# Changing a minibinder against baculoviral IAP repeat-containing protein 3

The surface this binder covers is made of short strands, the loops around them and parts of nearby helices, and it mixes aromatic, cysteine and charged side chains. It belongs to baculoviral IAP repeat-containing protein 3 from Elysia, of which the sequence here may be a single domain.

Target: MASYESRLATFSHWPLDNIISREEVAQAGFFYTGDSDCTRCYCCGGGVRNWKREDNAWLEHARWFPCCALVQSTLSEELVDVVREMRKNNQKITTDSVNHELTRTQAKQNKDDQMDEMDTSRD

Starting binder, 88 residues: GLSKEEIKKKLIEIVKLYPNDDKIYVGILPKPTENYKKELIKAIENIKDKEELKEYVEEFKNFAKSLDDEEIRKKFKELYKEYLKYIQ

The predicted pose of the binder on its target:
């Protein structure tokens, strides 16, 4: 199940295509168990179910299992730390809310670290 | 060293600390249930032999490690030391 294609192949009867795509869930390290909407991470063994339209699969993975080796090796430390803090504060974890916190945290860091201003061709 | 039953008891104490949320579950359960912690405790109580115990402890090794909970991590580490003595 370490390969995306092998995980995706488990979703042949995925019941929630109109809620959250099988591609998104498989990309986040999950395979489908074949029962209800139950999925498992191939790396940490953590199970996620009751998927909702507002869910982001990587964010649910990081929300519940932030110390999973796949999460740690794939998502930035900054992203995982933001999700960890939002969970501690009982904040709703969605793509929009996490992006808002990332923007706020990055703006605060840039203000504190003025010497790191980059004005190169990256635009 | 601890008996099989004492190790099972320690596993159950750890499960009681797992998140009380229907969004997640432990994958060793073959089918999703309404209350994953209750079903997991029942399954642990029914462990009959050393090979079944190994299956559960090794599954929990990755699951407990992946959670952001220092108490769970500490308790599992202590259990794992006793488990290694038991399976020798």
């Amino acid at each position: 199940m370490a390969s995306y294609e092998s995980r995706l192949a488990t979703f042949s009867h995925w019941p929630l295509d109109n809620i959250i795509s099988r591609e998104e869930v498989a990309q986040a390290g999950f395979f489908y168990t074949g029962d209800s909407d139950c999925t498992r991470c191939y790396c940490c063994g953590g199970g996620v179910r009751n998927w909702k339209r507002e869910d982001n699969a990587w964010l649910e993975h990081a929300r519940w299992f932030p110390c999973c080796a796949l999460v740690q090796s794939t998502l930035s430390e900054e992203l995982v730390d933001v999700v960890r803090e939002m969970r501690k504060n009982n904040q709703k974890i969605t793509t929009d809310s996490v992006n808002h916190e990332l923007t706020r945290t990055q703006a605060k860091q840039n203000k504190d670290d003025q010497m790191d201003e980059m004005d190169t061709s990256r635009d | 060293g601890l008996s099989k039953e004492e190790i099972k008891k320690k596993l159950i104490e750890i499960v009681k600390l797992y998140p009380n949320d229907d969004k997640i579950y432990v994958g060793i359960l073959p089918k999703p249930t309404e209350n994953y912690k209750k079903e997991l405790i029942k399954a642990i109580e029914n462990i009959k032999d050393k090979e079944e115990l190994k299956e559960y402890v090794e599954e929990f090794k990755n699951f407990a490690k992946s959670l952001d909970d220092e108490e769970i991590r500490k308790k599992f580490k202590e259990l794992y030391k006793e488990y290694l003595k038991y399976i020798q």

All structures and all shifts in binding described here come from computation, and none has been checked by experiment. Each mutant is built on, and compared with, the best design so far, called the working design.

## P32Y

P32Y makes the binder less likely to bind, by the model. The loop proline rests against target Cys38. Tyrosine keeps that contact and also packs against and hydrogen-bonds to target Arg49, so the contacts do not explain the setback. The loop may need proline's rigidity.

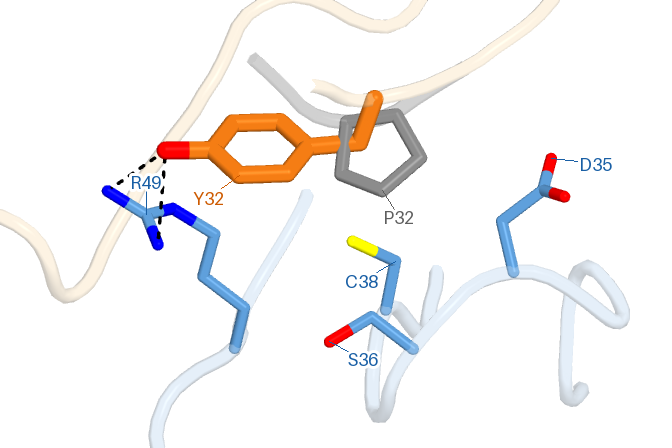
P32Y near target Cys38 and Arg49, with the old side chain gray, the new one orange and target residues blue. These views use one predicted model apiece and draw its polar contacts as dashes; only those that persist from model to model count as bonds in the text.

## E59D

With E59D, the modelled interface is about as good as before. Aspartate, like glutamate, forms a salt bridge from the binder's third helix to target Arg40, suggesting that a shorter acid reaches well enough. The working design keeps Glu59.

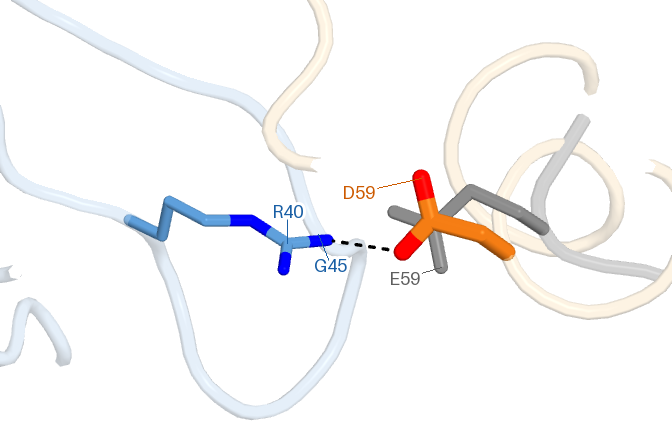
E59D beside target Arg40 and Gly45.

## D21G

D21G is expected to hurt. The loop aspartate lies against target Trp64, whereas glycine only grazes target Arg49. Elsewhere, binder Tyr25 loses its packing with target Thr39, and binder Arg73 comes near the like charge of target Arg84. Uncovering the tryptophan may be part of the cost.

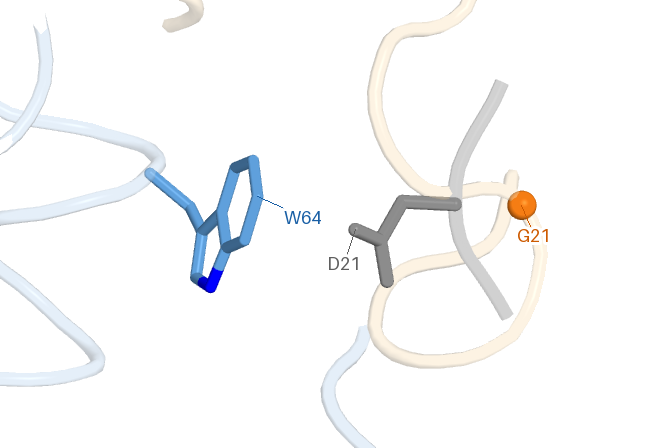
D21G beside target Trp64.

## E59S+S66N

The modelled interface deteriorates under E59S+S66N, both in the third helix. Ser59 gives up the salt bridge to target Arg40. Asn66 still touches target Cys44 and Phe65 but lacks serine's backbone hydrogen bond to target Cys67. Binder Asp68 gains a backbone bond to target Trp64, yet either loss could outweigh it.

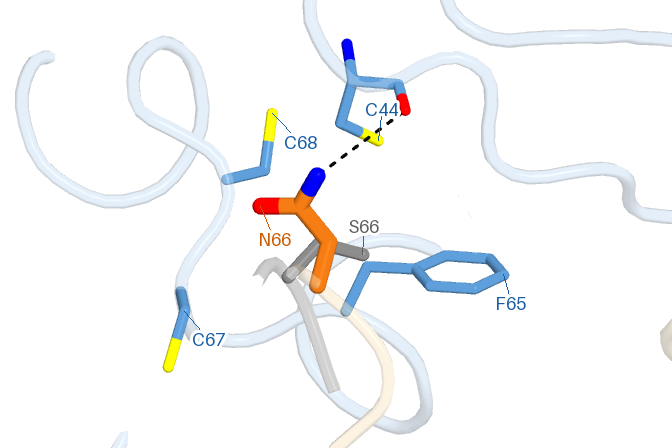
S66N among target Cys44, Phe65, Cys67 and Cys68.

## Y25F+F76M

By the model, Y25F+F76M is more likely to bind, and it becomes the working design. On the binder's first strand, Phe25 retains tyrosine's packing with target Cys38, Arg40, Gly47, Val48 and Arg49, and its backbone bond to Gly47. Contact with target Thr39, including a hydrogen bond, disappears, and binder Pro19 leaves target Trp64.

Position 76, in the fourth helix, has no lasting target contact with either residue. The hydroxyl at 25 appears dispensable, but the gain cannot be assigned to either change alone.

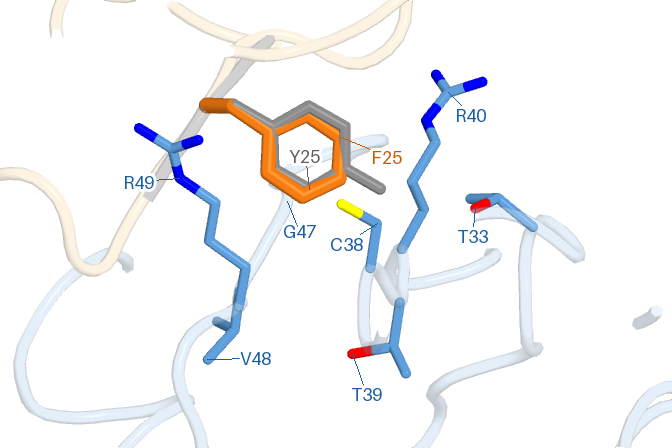
Y25F among target Cys38, Thr39, Arg40, Gly47, Val48 and Arg49.

## K23F+F63W

K23F+F63W is expected to hurt badly, and the model cannot place this mutant on the target with any certainty. In the working design, loop residue Lys23 forms a salt bridge with target Asp55, hydrogen-bonds to the backbone of target Arg49 and Asn50, and lies against target Asn50, Glu60 and Trp64. Phe63, in the third helix, sits on target Gly46 and Phe65.

Phenylalanine cannot replace lysine's charge in this acidic neighborhood, and tryptophan may be too large at 63. Either or both could be responsible.

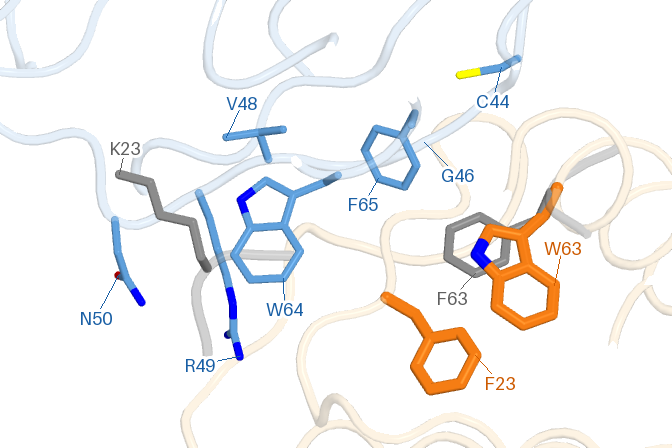
K23F+F63W laid onto the working design's pose, near target Gly46, Arg49, Asn50, Trp64 and Phe65.

## F60I

F60I is expected to make little difference. Neither residue at this third-helix position stays in touch with the target, and exchanging one hydrophobic side chain for another seems tolerated. Phe60 remains.

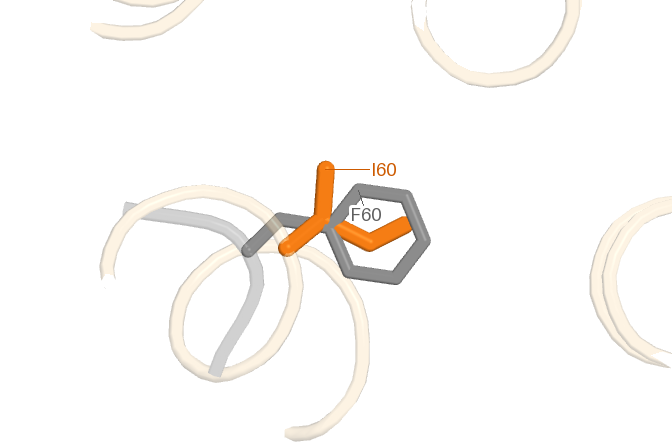
F60I, with no target residue close enough to draw.

## F25Y+S66N

F25Y+S66N leaves the binder less likely to bind, by the model. Tyrosine on the strand recovers its packing and hydrogen bond with target Thr39. In the helix, Asn66 again lacks the backbone bond to target Cys67, and it also loses contact with target Cys68. Restoring the hydroxyl does not carry the pair, though the individual effects remain unresolved.

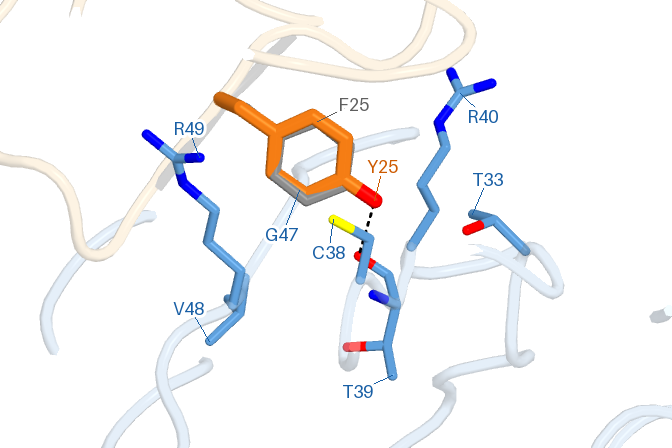
F25Y among target Cys38, Thr39, Arg40, Gly47 and Arg49.

## F25M

The modelled interface deteriorates sharply with F25M. Methionine preserves the strand's backbone bond to target Gly47 and its packing with target Cys38 and Gly47, but loses target Arg40, Val48 and Arg49. A new hydrogen bond from binder Asp22 to target Asn50 does not compensate. A flat ring probably spans this patch in a way that a narrow, flexible chain cannot.

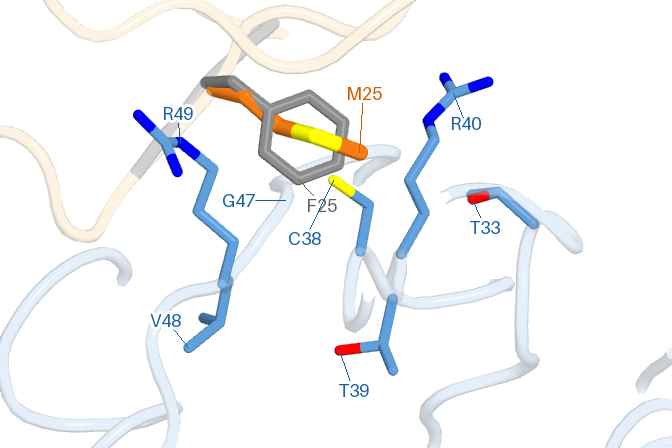
F25M among target Cys38, Arg40, Gly47, Val48 and Arg49.

## K65F

After K65F, the binder is about as likely to bind as before, by the model. Lysine and phenylalanine alike only brush target Cys67 from the third helix, so the new ring apparently finds little to cover. The change is not kept.

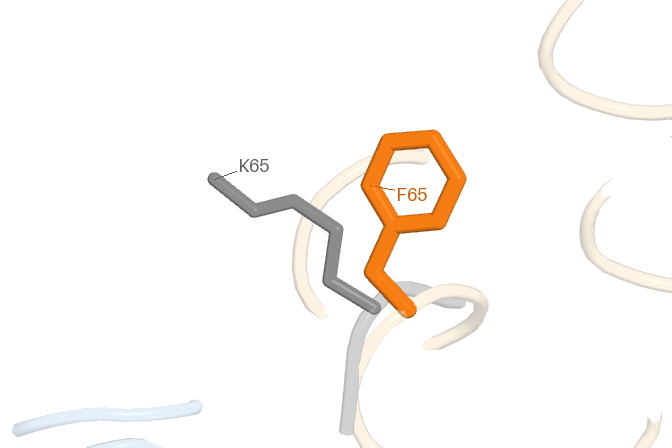
K65F, with no target residue near enough to show.

## E59Q

E59Q is expected to hurt. Glutamine has much the same shape as glutamate but no charge, and the helix's salt bridge to target Arg40 becomes a hydrogen bond. Binder Pro32 picks up contact with target Asp35. Since aspartate is tolerated at 59, negative charge seems to matter more than length.

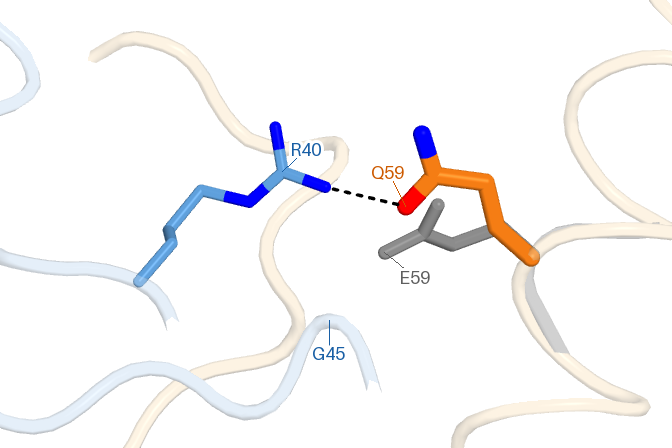
E59Q beside target Arg40 and Gly45.

## I24A

I24A makes the binder far less likely to bind, by the model. Isoleucine reaches from the first strand to both target Trp64 and Phe65, while alanine touches only the tryptophan. Neighboring binder Lys23 also loses its packing with target Asn50. These aromatic rings seem to need a substantial hydrophobic partner.

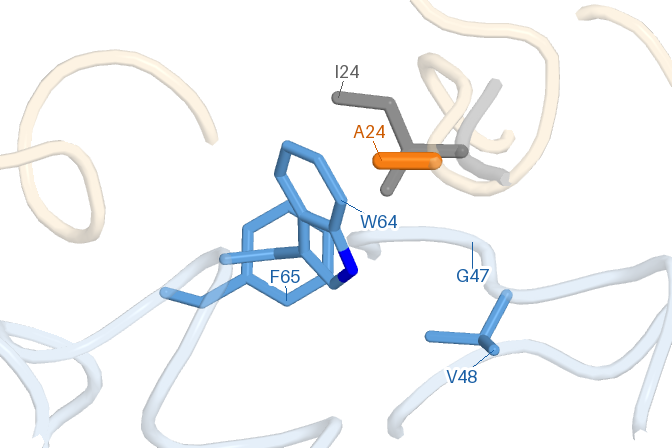
I24A near target Gly47, Val48, Trp64 and Phe65.

## S66R

S66R is expected to do severe harm, and no reliable bound arrangement emerges. In the working design, this helix serine nestles against target Cys44, Phe65 and Cys68 while its backbone bonds to target Cys67. A long, charged arginine probably cannot fit such close quarters.

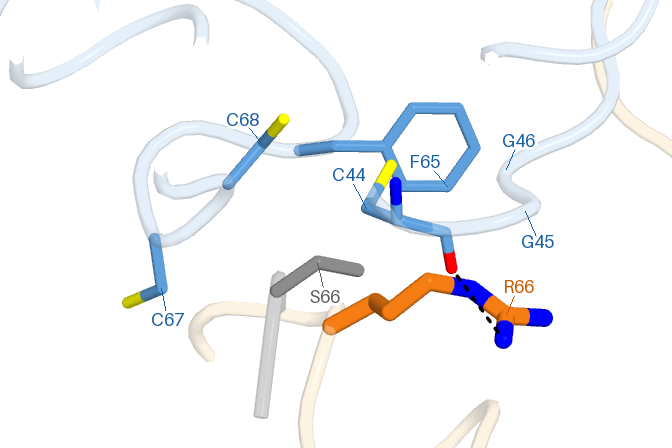
S66R among target Cys44, Phe65, Cys67 and Cys68.

## E34D

With E34D, the modelled interface deteriorates. The backbone of this loop glutamate hydrogen-bonds to target Arg49, but aspartate holds no lasting contact. Because the charge is unchanged, a shift in the loop's preferred shape is a plausible cause.

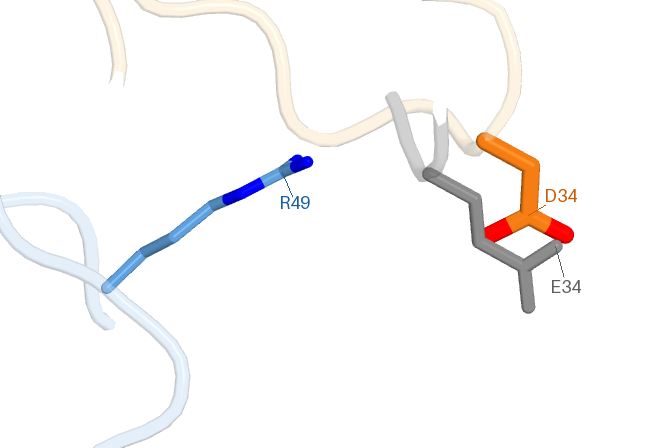
E34D beside target Arg49.

## E34G

E34G is expected to help and is carried into the working design. Glycine keeps the backbone bond to target Arg49, so that bond needs no acidic side chain. Binder Thr33 loses its own backbone bond to Arg49, while binder Pro19 regains target Trp64 and binder Lys23 packs against target Val48. Glycine's flexibility may let the loop settle more comfortably.

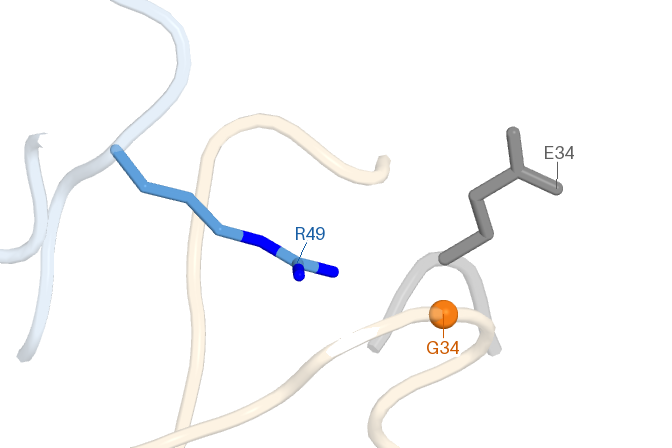
E34G beside target Arg49.

## P32Y

On the Gly34 background, P32Y is expected to hurt. The loop proline now packs against target Cys38 and Arg49 and makes a backbone bond to Arg49, whereas tyrosine merely skims that arginine. Tyrosine thus fares worse whether it adds contacts or loses them, which suggests that proline helps shape the loop.

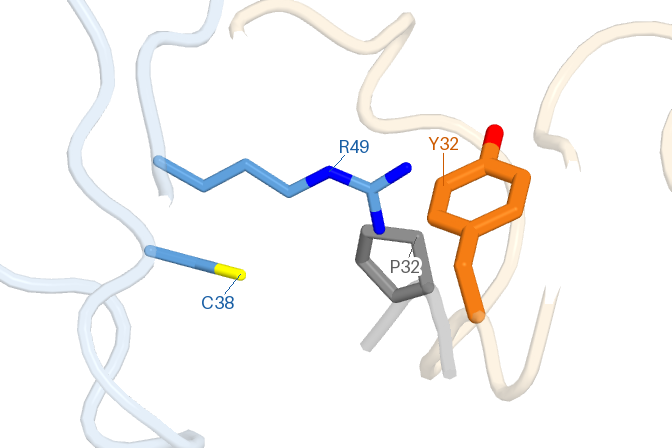
P32Y near target Cys38 and Arg49.

## D68G

The modelled interface improves with D68G, which joins the working design. Aspartate, in the loop after the third helix, touches target Pro66 and forms a salt bridge with target Arg84. Glycine trades these for a backbone hydrogen bond to Arg84.

The contacts alone do not account for the gain. Glycine may ease the turn, and an exposed salt bridge is often worth little because water competes for both charges.

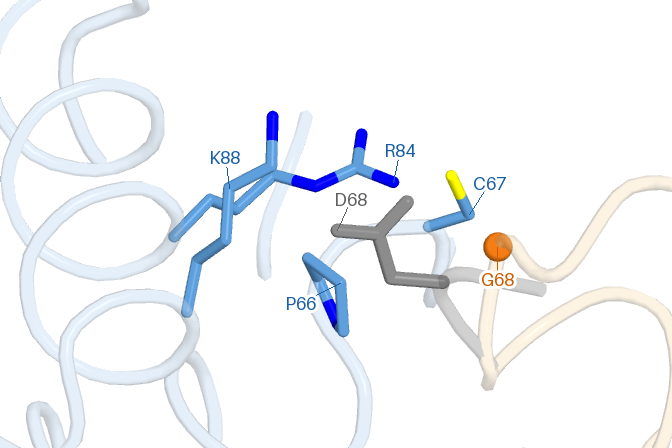
D68G near target Pro66, Cys67, Arg84 and Lys88.

## S66N

S66N alone leaves the modelled interface essentially level. This time the helix asparagine keeps the backbone bond to target Cys67, along with packing on target Cys44 and Phe65, though it loses target Cys68. Binder Phe63 also leaves target Gly46.

These losses may be offset by salt bridges from binder Asp21 to target Arg63 and binder Lys31 to target Asp35, and a hydrogen bond from binder Asn62 to the backbone of target Cys44. The background differs from that of the earlier pairs, so this does not settle asparagine's role in them. Ser66 stays.

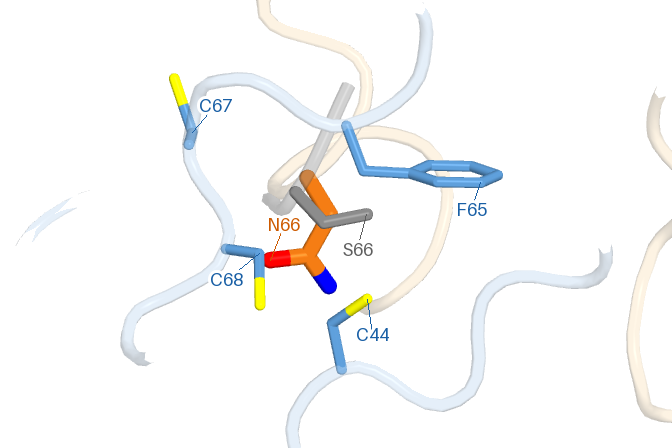
S66N among target Cys44, Phe65, Cys67 and Cys68.

## The resulting design

The best design overall carries Y25F+E34G+D68G+F76M. By the model, it is far more likely to bind than the starting binder, and its interface is predicted with confidence.

Final sequence: GLSKEEIKKKLIEIVKLYPNDDKIFVGILPKPTGNYKKELIKAIENIKDKEELKEYVEEFKNFAKSLGDEEIRKKMKELYKEYLKYIQ

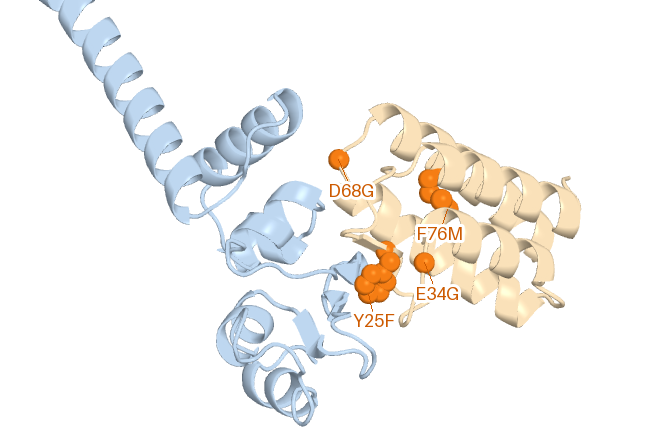
The whole final complex, with the target pale blue, the binder pale orange and the side chains that differ from the start as orange spheres.

## What this target wants from a binder

The predictions favor an interface centered on binder positions 23 to 25, with backbone bonds to target Arg49 and Gly47. Position 24 needs hydrophobic bulk against target Trp64 and Phe65, and position 25 an aromatic ring across target Cys38, Gly47, Val48 and Arg49. Lys23, paired with target Asp55, and Phe63, on target Phe65, are best retained, although they were only changed together.

Around this center, the model prefers an acid at 59 for target Arg40, a compact residue at 66 beside the target's cysteines, Asp21 against target Trp64 and proline at 32. Glycine suits 34 and 68, where the backbone bonds to target Arg49 and Arg84.

The predictions argue against alanine at 24, methionine at 25, arginine at 66 and K23F+F63W most strongly, and also against glycine at 21, tyrosine at 32, aspartate at 34 and a neutral residue at 59. The changes tried at 60 and 65, which have little or no contact with the target, offer no predicted gain.